# Fitting a minibinder to an archaeal DUF3368 domain

A phenylalanine stood out on the surface of this target, a DUF3368 domain-containing protein from Archaea. Around its ring lay leucine, isoleucine and methionine side chains, bordered by charged residues. The binder was an 83-residue helical miniprotein.

Target sequence: MGPEVKAVADSGPIIHLREIGALKALGIFKIIIPPAVNEEIRGRPPKAAVNAGFDNNLAQILQNEFELALAESQCIALAKAQSIRLFLTDGLDARTTAKEMGLEPHGTVGILLKAYRKRVFSKKETIELVKKLKTHSTRYITSDITNYTVEEIMKT

Starting binder: MSERERLEEQAADYAFLLLRRVGRKEEAQEVYRIKREGSSGEFLDFVRSVLELMGPVVSSLSPDWQTQYRNLVSAYEELRRRQ

A model of the two together, with the target as the first chain:
Amino acid sequence: MGPEVKAVADSGPIIHLREIGALKALGIFKIIIPPAVNEEIRGRPPKAAVNAGFDNNLAQILQNEFELALAESQCIALAKAQSIRLFLTDGLDARTTAKEMGLEPHGTVGILLKAYRKRVFSKKETIELVKKLKTHSTRYITSDITNYTVEEIMKT
Amino acid sequence: MSERERLEEQAADYAFLLLRRVGRKEEAQEVYRIKREGSSGEFLDFVRSVLELMGPVVSSLSPDWQTQYRNLVSAYEELRRRQ
Repeated sequence: MGPEVKAVADSGPIIHLREIGALKALGIFKIIIPPAVNEEIRGRPPKAAVNAGFDNNLAQILQNEFELALAESQCIALAKAQSIRLFLTDGLDARTTAKEMGLEPHGTVGILLKAYRKRVFSKKETIELVKKLKTHSTRYITSDITNYTVEEIMKT
Repeated sequence: MSERERLEEQAADYAFLLLRRVGRKEEAQEVYRIKREGSSGEFLDFVRSVLELMGPVVSSLSPDWQTQYRNLVSAYEELRRRQ
């Protein structure tokens, strides 16, 4: 299956997936990143296209008035400008704002679930990766989310 | 995406931001629903109502916000012309 589904990715999911050895999960998407994300992930690239085709005024307002990080603000602006629905981020405020603006945010756990459904990883591998996230990153990835995800995978 | 759909999405973004700026959270939450589920005329009426709300106060806002207002005016006028 080719990566027909475009997604704009924030640094967080890229960094977290790298930390647990699961970057290949991103292969299910055609990844597009704004310049700020490219700067943050230097030396740790997925296969991704850098795109600066977004409304800078929109990005500035999101950063300054909605208190989003520069990378998050550029991601949302880029997604809107390129008509890309999927936005990969673990930032809680970024997810809320993205949902309000009609985007479909997915965090690192959701990416692993989707990769499992597309058979990038086995059931056992996916459960192990989700548990690794629990031990490596507590900032936007809670035990409730990881436990629920393990339970859903076990049902399949 | 058609040029009209692109303009409508841009107008929705501008309207959403302006409504959030002035504390109209509930109306801001409805912007994308109205665009998606309403007719083009209903969406255009909604955008006009946002412009009427913002017009009296926009000069007191930062230049970035005044730019957003002007962008919404431009999108509204083009959408109305294409109606």

The phenylalanine was the target's F66, in a largely helical site that also included L58, I61, K80, E100 and M101. The binder met it with helices 1, 2 and 4. All structures and binding outcomes here were predicted by computer, and none was measured at the bench.

Every replacement was made in the binder, and each variant was built on and compared with the running best, initially the starting design.

## Q10E and D64K

Let's begin with Q10E and D64K. The binder's Q10 had no stable target contact, while D64 lay against the target's I61 and hydrogen-bonded to the backbone of N57. The pair was predicted to hurt binding.

E10 also stayed clear of the target. K64 exchanged the old contacts for packing and a hydrogen bond with Q60, and the binder's T67 left N57. A long, charged side chain may have suited I61 poorly.

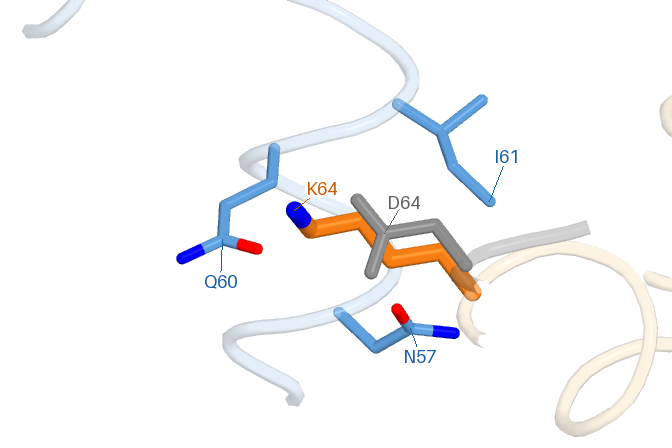
D64K beside target N57, Q60 and I61, with the old side chain gray, the new one orange and target residues blue. These views use one predicted model apiece and draw its polar contacts as dashes; the text follows the consensus of the predictions, so the two can differ.

## E9M and R20K

The binder's E9 formed a salt bridge with the target's K80. R20 rested on F66 and formed another with E100. The predicted affinity of the E9M/R20K variant came out about even with the running best, which was retained.

M9 packed against K80 without the charge pair, suggesting that this bridge was dispensable. K20 did both of arginine's jobs, as lysine also offers a hydrocarbon stem and a positive tip.

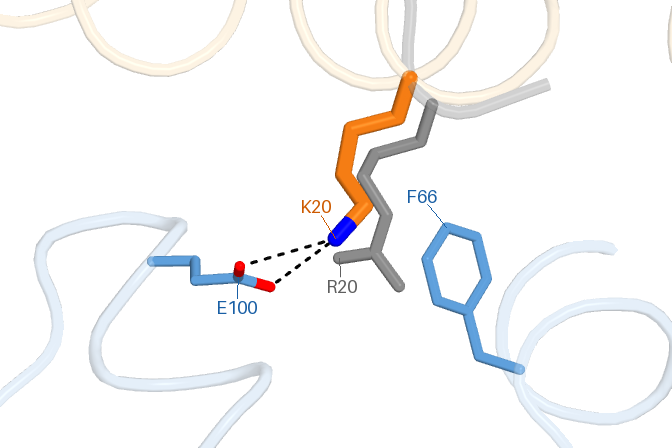
R20K with target F66 and E100.

## R20K and Y32T

Here R20K, at the contact with the target's F66 and E100, accompanied Y32T, which replaced a ring lying on E100 and M101. The predicted effect on binding was negative.

K20 again preserved arginine's contacts. T32 hydrogen-bonded to the E100 backbone but lost the ring's packing, and the binder's L17 came away from L58. Since lysine had been tolerated before, the short threonine was the likelier cause.

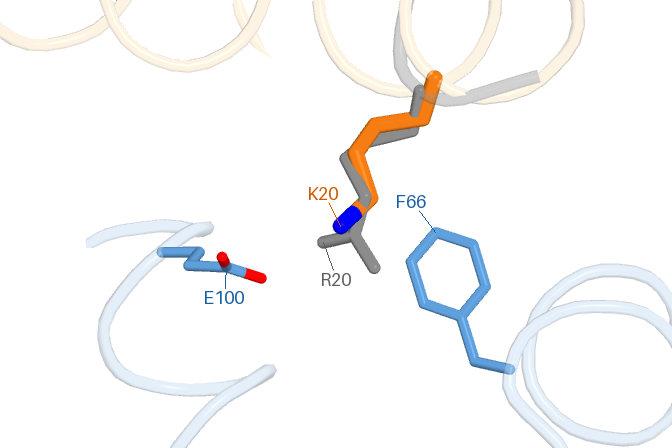
R20K alongside target F66 and E100.

## R20F and Q29Y

R20F removed the arginine spanning the target's F66 and E100, and Q29Y replaced a glutamine that only grazed E100. In predicted binding, the variant was essentially unchanged, and it was not adopted.

The binder shifted on the target. F20 packed against I61, E65 and F66, while Y29 touched F66 and hydrogen-bonded to the E65 backbone. The binder's F16 gained L58 and I61, but E9 and D13 lost packing on K80. Gains on one side apparently offset losses on the other.

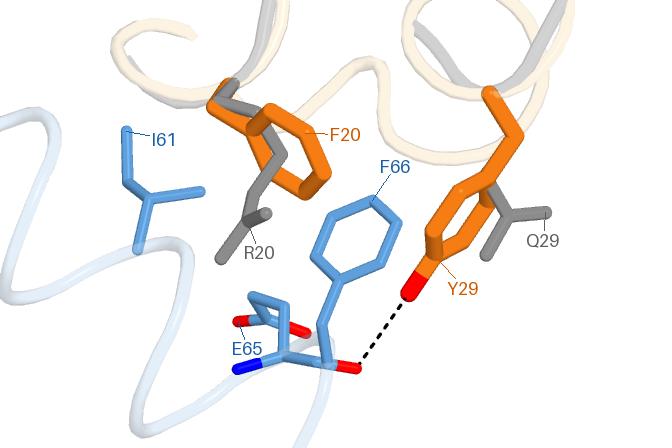
R20F and Q29Y with target I61, E65 and F66, the old binder superimposed on the new pose.

## T67F and Q68Y

Consider T67F and Q68Y, on helix 4. T67 had rested against the target's N57, and Q68 against I61. Together the replacements were predicted to weaken binding.

Y68 packed on N57, L58 and I61 and hydrogen-bonded to the target's D55 and the L58 backbone. However, F67 scarcely reached N57, and the binder's D64 lost both N57 and I61. The added bulk may have displaced its neighbours.

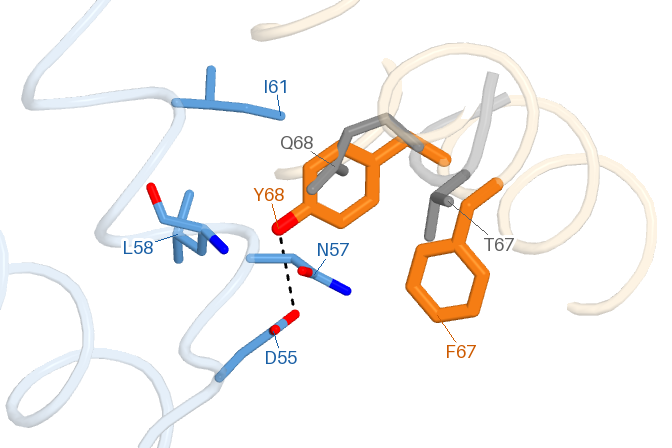
Q68Y and T67F with target D55, N57, L58 and I61.

## D64L and W65F

The binder's D64 touched the target's I61 and the N57 backbone, while W65 lay on the target's I61 and E65. The predicted affinity of the D64L/W65F variant came out ahead, and it became the running best.

L64 kept the backbone hydrogen bond and packed against N57, Q60 and I61. F65 retained tryptophan's partners with a smaller ring. Leucine is cheaper than aspartate to bury beside an isoleucine, a plausible explanation, though neither replacement was tested alone.

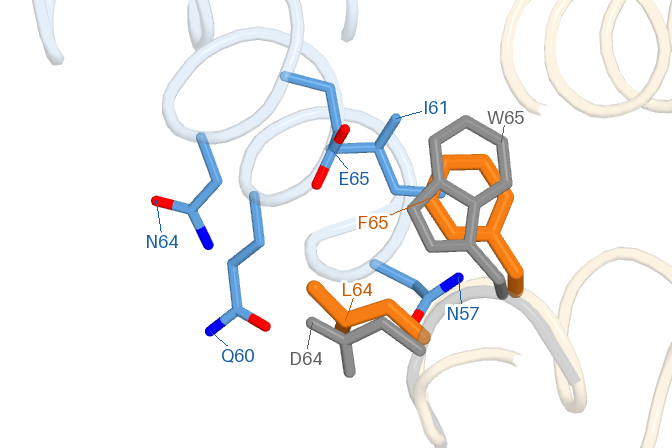
D64L and W65F with the target's N57, Q60, I61, N64 and E65.

## L17H and R20Y

In the running best, L17 nestled among the target's L58, I61 and F66, and R20 still spanned F66 and E100. The predicted effect of L17H with R20Y was strongly negative.

The complex could not be modelled reliably, so the new contacts were unknown. A polar histidine in an oily patch, combined with a lost positive charge, offered one possible reason.

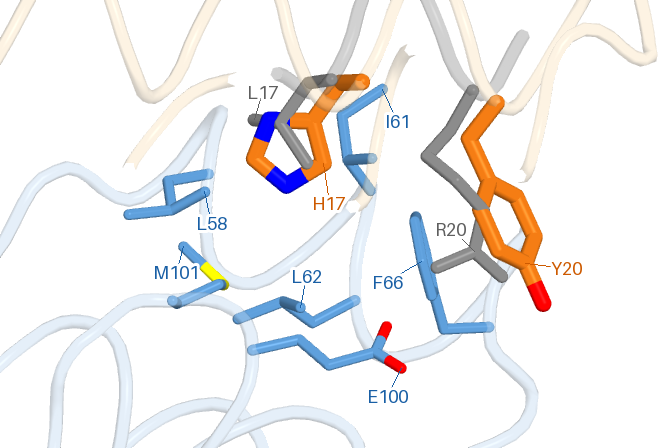
L17H and R20Y with target L58, I61, L62, F66, E100 and M101.

## E9D and R20N

E9D and R20N shortened the binder residues that formed salt bridges with the target's K80 and E100, respectively. Predicted binding was impaired.

D9 kept its bridge but lost its packing on K80. N20 still touched F66 but had no charge to offer E100, and the binder's L64 and T67 each lost an interaction with N57. Reduced reach and the missing bridge may both have mattered.

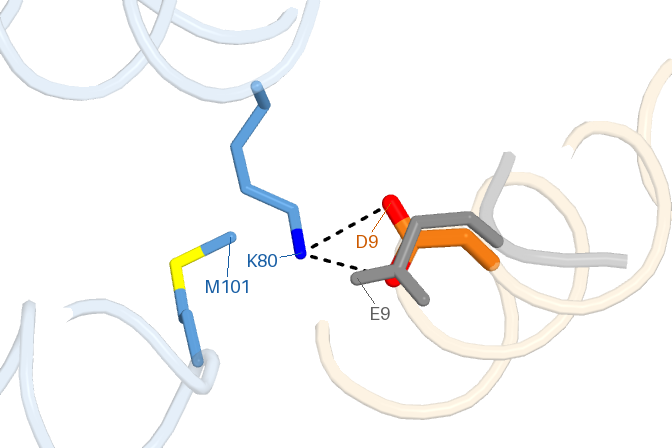
E9D with target K80 and M101.

## M1F and F16E

Now take M1F and F16E. The binder's M1 only brushed the target's S83, whereas F16 packed against F66, E100 and M101. The pair was predicted to hurt binding severely.

F1 found no lasting partner. E16 made only marginal contact with E100 and M101, and the binder's L17 lost I61. Exchanging a well-packed ring for a negative charge beside E100 probably did most of the damage.

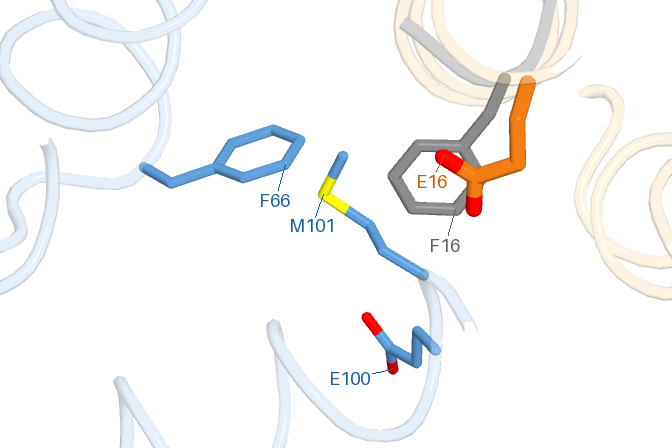
F16E with target F66, E100 and M101.

## F16L and R20F

F16L altered the binder's ring on F66, E100 and M101, while R20F altered its link to F66 and E100. This variant's predicted affinity fell behind the running best.

L16 held E100 and M101 but missed F66. F20 kept F66 without the salt bridge. New interactions from the binder's E9 to R85 and Q29 to E100 did not compensate. Being hydrophobic may not have been enough at position 16.

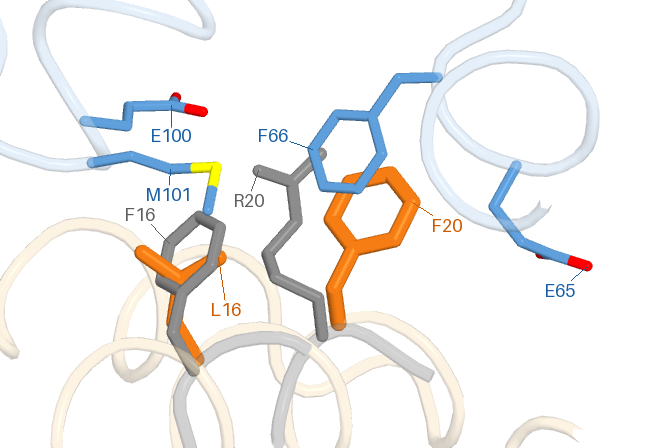
F16L and R20F with target E65, F66, E100 and M101.

## Y32F and R36S

Y32F removed the hydroxyl from the binder's ring on E100 and M101. R36S replaced an arginine with no persistent target contact. The computed effect on binding was negative.

F32 kept M101 but lost E100, and S36 remained out of contact. A polar tip may have suited this edge of the site, although an indirect effect of R36S could not be excluded.

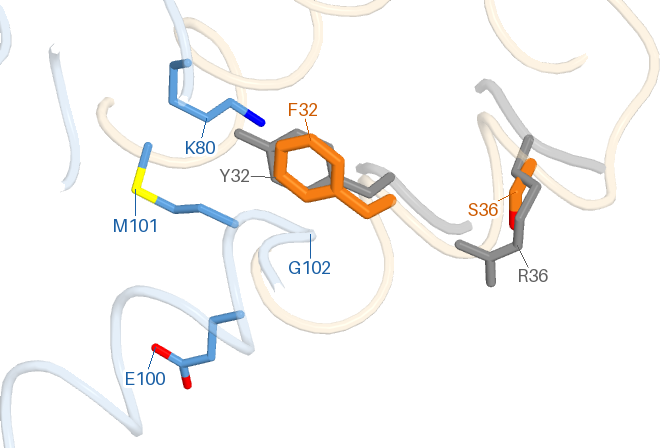
Y32F and R36S with target K80, E100, M101 and G102.

## F16M and Y32W

F16M and Y32W changed two binder rings that shared the target's E100 and M101, with F16 also touching F66. Predicted binding was greatly impaired.

M16, like leucine before it, missed F66. W32 packed on M101 and G102 but left E100, and the binder's L17 lost L58 and I61. A flexible methionine and a bulky tryptophan may together have unseated helix 1.

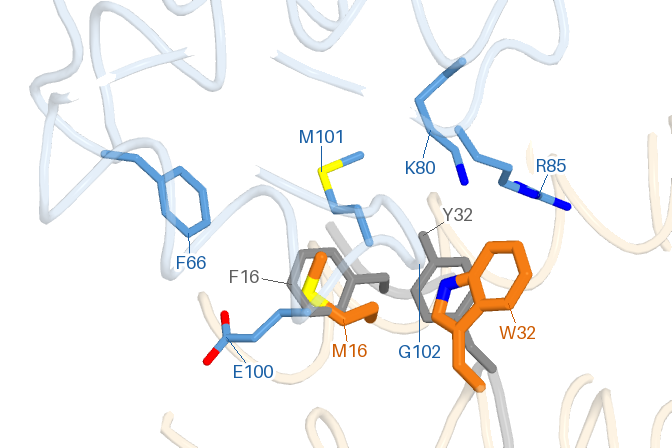
Y32W and F16M with target F66, K80, R85, E100, M101 and G102.

## L17F and Y32F

Let's turn to L17F and Y32F. The binder's leucine contacted L58, I61 and F66, and its tyrosine contacted E100 and M101. The replacements were predicted to weaken binding sharply.

F32 again lost E100. F17 kept all of leucine's partners and added L62 and M101, so its contacts did not explain the size of the drop. The ring may have crowded a space better sized for leucine.

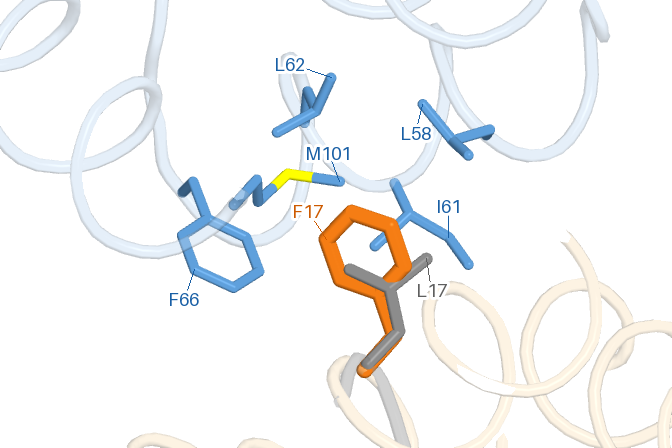
L17F with target L58, I61, L62, F66 and M101.

## Q68F and N71K

The binder's Q68 lay against I61, and N71 barely reached the target's D55. Set against the running best, the Q68F/N71K variant came out behind in predicted affinity.

F68 packed on N57 and I61, and K71 formed a salt bridge with D55. Elsewhere, the binder's D13 lost packing on K80, L17 lost I61, and L64 lost its hydrogen bond. As with tyrosine, a ring at position 68 may have disturbed the wider fit.

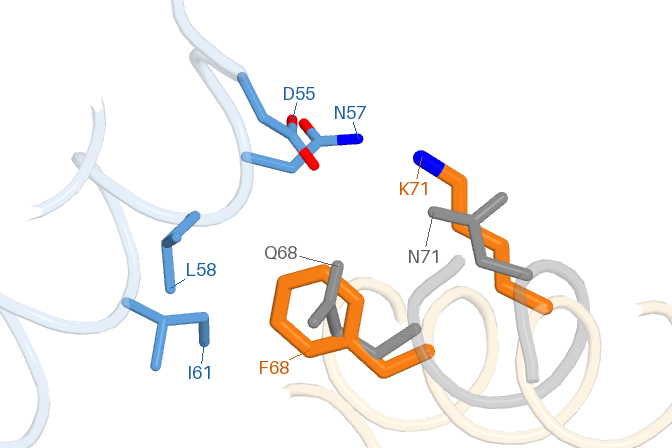
Q68F and N71K with target D55, N57, L58 and I61.

## R20E and L64D

R20E reversed the binder's charge beside F66 and E100. L64D restored aspartate where leucine had packed on the target's N57, Q60 and I61. The predicted effect was strongly negative.

E20 still touched F66 but put a like charge near E100. D64 retained only I61, and the binder's F16 lost F66. Repulsion and poorer packing probably compounded each other.

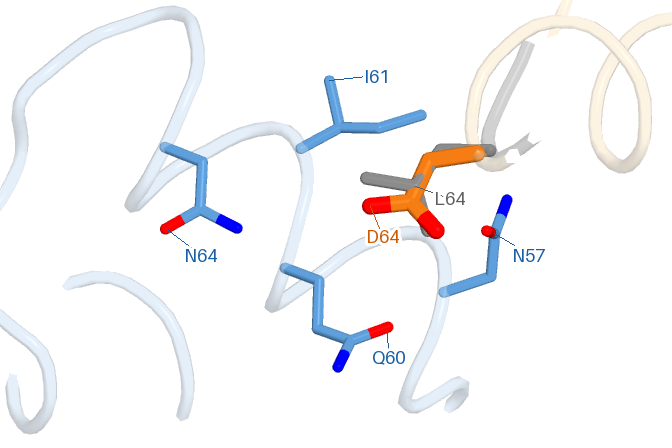
L64D with the target's N57, Q60, I61 and N64.

## D13E and L17F

D13E lengthened a binder residue that packed and formed a salt bridge with K80. L17F enlarged the one facing L58, I61 and F66. In the prediction, binding was badly impaired.

No trustworthy arrangement of the complex emerged. Both variants containing F17 had now fared very poorly, which cast suspicion on that ring without clearing E13.

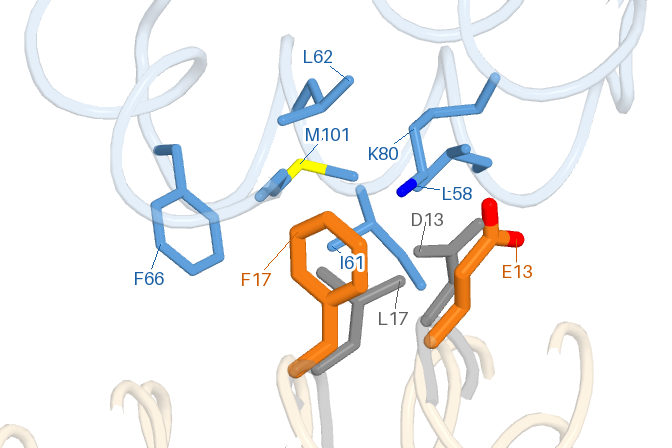
L17F and D13E with target L58, I61, L62, F66, K80 and M101.

## Y32A and Q68M

Consider Y32A, which removed the binder's ring from E100 and M101, together with Q68M at the I61 contact. They were predicted to hurt binding substantially.

A32 only skimmed E100 and G102, while M68 kept I61. The binder's Q29 gained a hydrogen bond to E100, but L64 lost Q60 and its hydrogen bond to N57, and T67 left N57. Alanine was probably too small to cover M101.

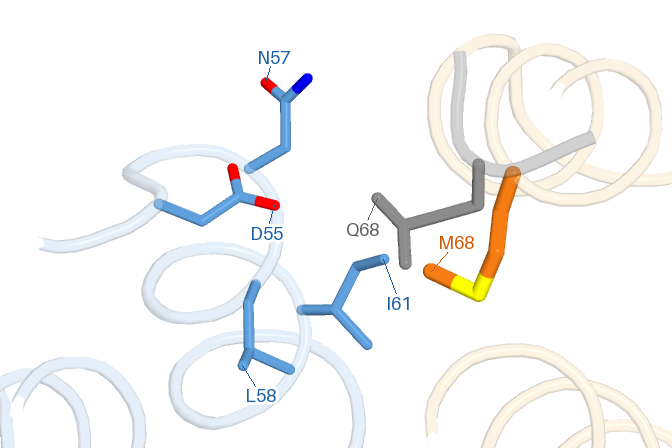
Q68M with target D55, N57, L58 and I61.

## Y32Q and G55A

Y32Q replaced the same ring on E100 and M101, and G55A changed a glycine in the binder's helix 3 that had no regular target contact. Predicted affinity came out ahead, making this variant the running best.

Q32 packed against M101 and G102 and hydrogen-bonded to the M101 backbone. The binder's Q29 packed on and hydrogen-bonded to E100, although L64 and T67 each lost an interaction with N57.

Glutamine supplied both packing and a backbone hydrogen bond, a combination the other residues tried there had lacked. A55 made no contact but might have steadied its helix, so the credit could not be divided.

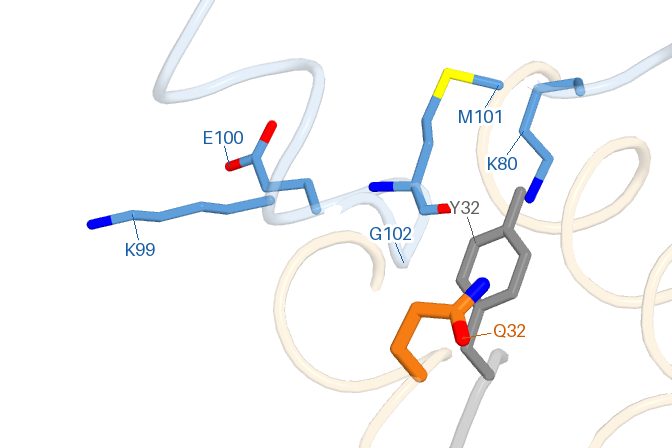
Y32Q with target K80, K99, E100, M101 and G102.

## R21K and S40P

The binder's R21 only grazed the target's E65, and S40 had no stable contact. The predicted effect of R21K with S40P was about neutral, so the running best stood.

K21 formed a salt bridge with E65, while P40 stayed off the interface. Exposed charge pairs compete with water, which may explain the lack of a gain.

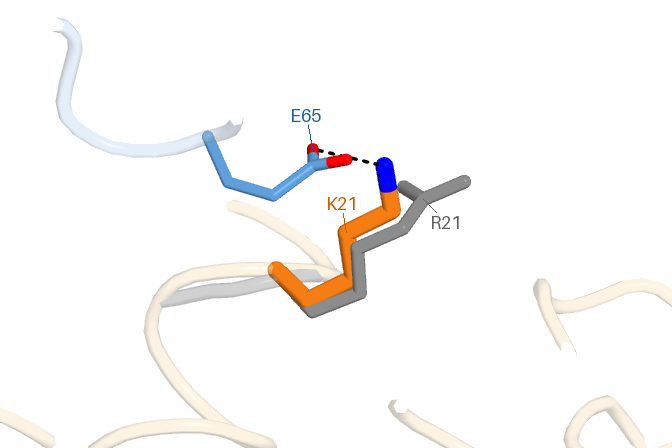
R21K with target E65.

## What this target wants from a binder

The best design overall carried D64L, W65F, Y32Q and G55A. It was predicted to bind far better than the starting design, with a confidently modelled interface.

Final binder: MSERERLEEQAADYAFLLLRRVGRKEEAQEVQRIKREGSSGEFLDFVRSVLELMAPVVSSLSPLFQTQYRNLVSAYEELRRRQ

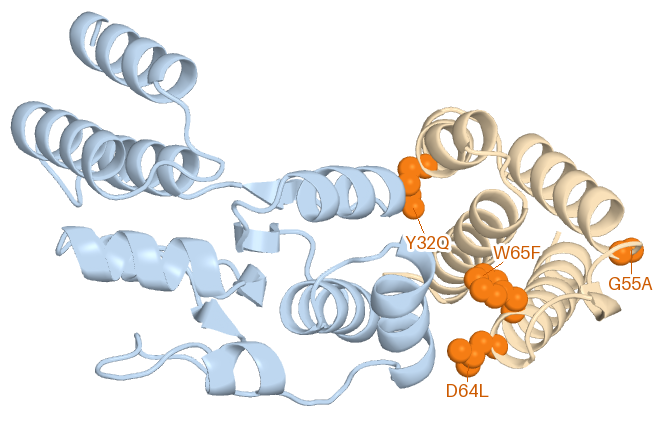
The whole final complex, with the target pale blue, the binder pale orange and side chains that differ from the start as orange spheres.

Because replacements came in pairs, preferences at single positions remained inferences. At the centre, the predictions favored the binder's F16 against the target's F66, E100 and M101, and L17 against L58, I61 and F66. Variants with smaller or charged residues at 16, or rings at 17, all fell behind.

On helix 4, they favored leucine over charged residues at binder position 64, with phenylalanine at 65 and glutamine at 68, all meeting the target's I61. Bulky rings at 68 added local contacts but came with losses elsewhere.

At the rim, the predictions favored a long, positive side chain at binder position 20, reaching across F66 to E100. An acid there was best avoided, and a ring broke even only alongside Q29Y in a shifted pose. D13 and E9 paired with the target's K80, though the charge at 9 appeared optional. Finally, they favored glutamine at 32, long enough to pack on M101 and polar enough to bond with its backbone, with the binder's Q29 engaging E100 beside it.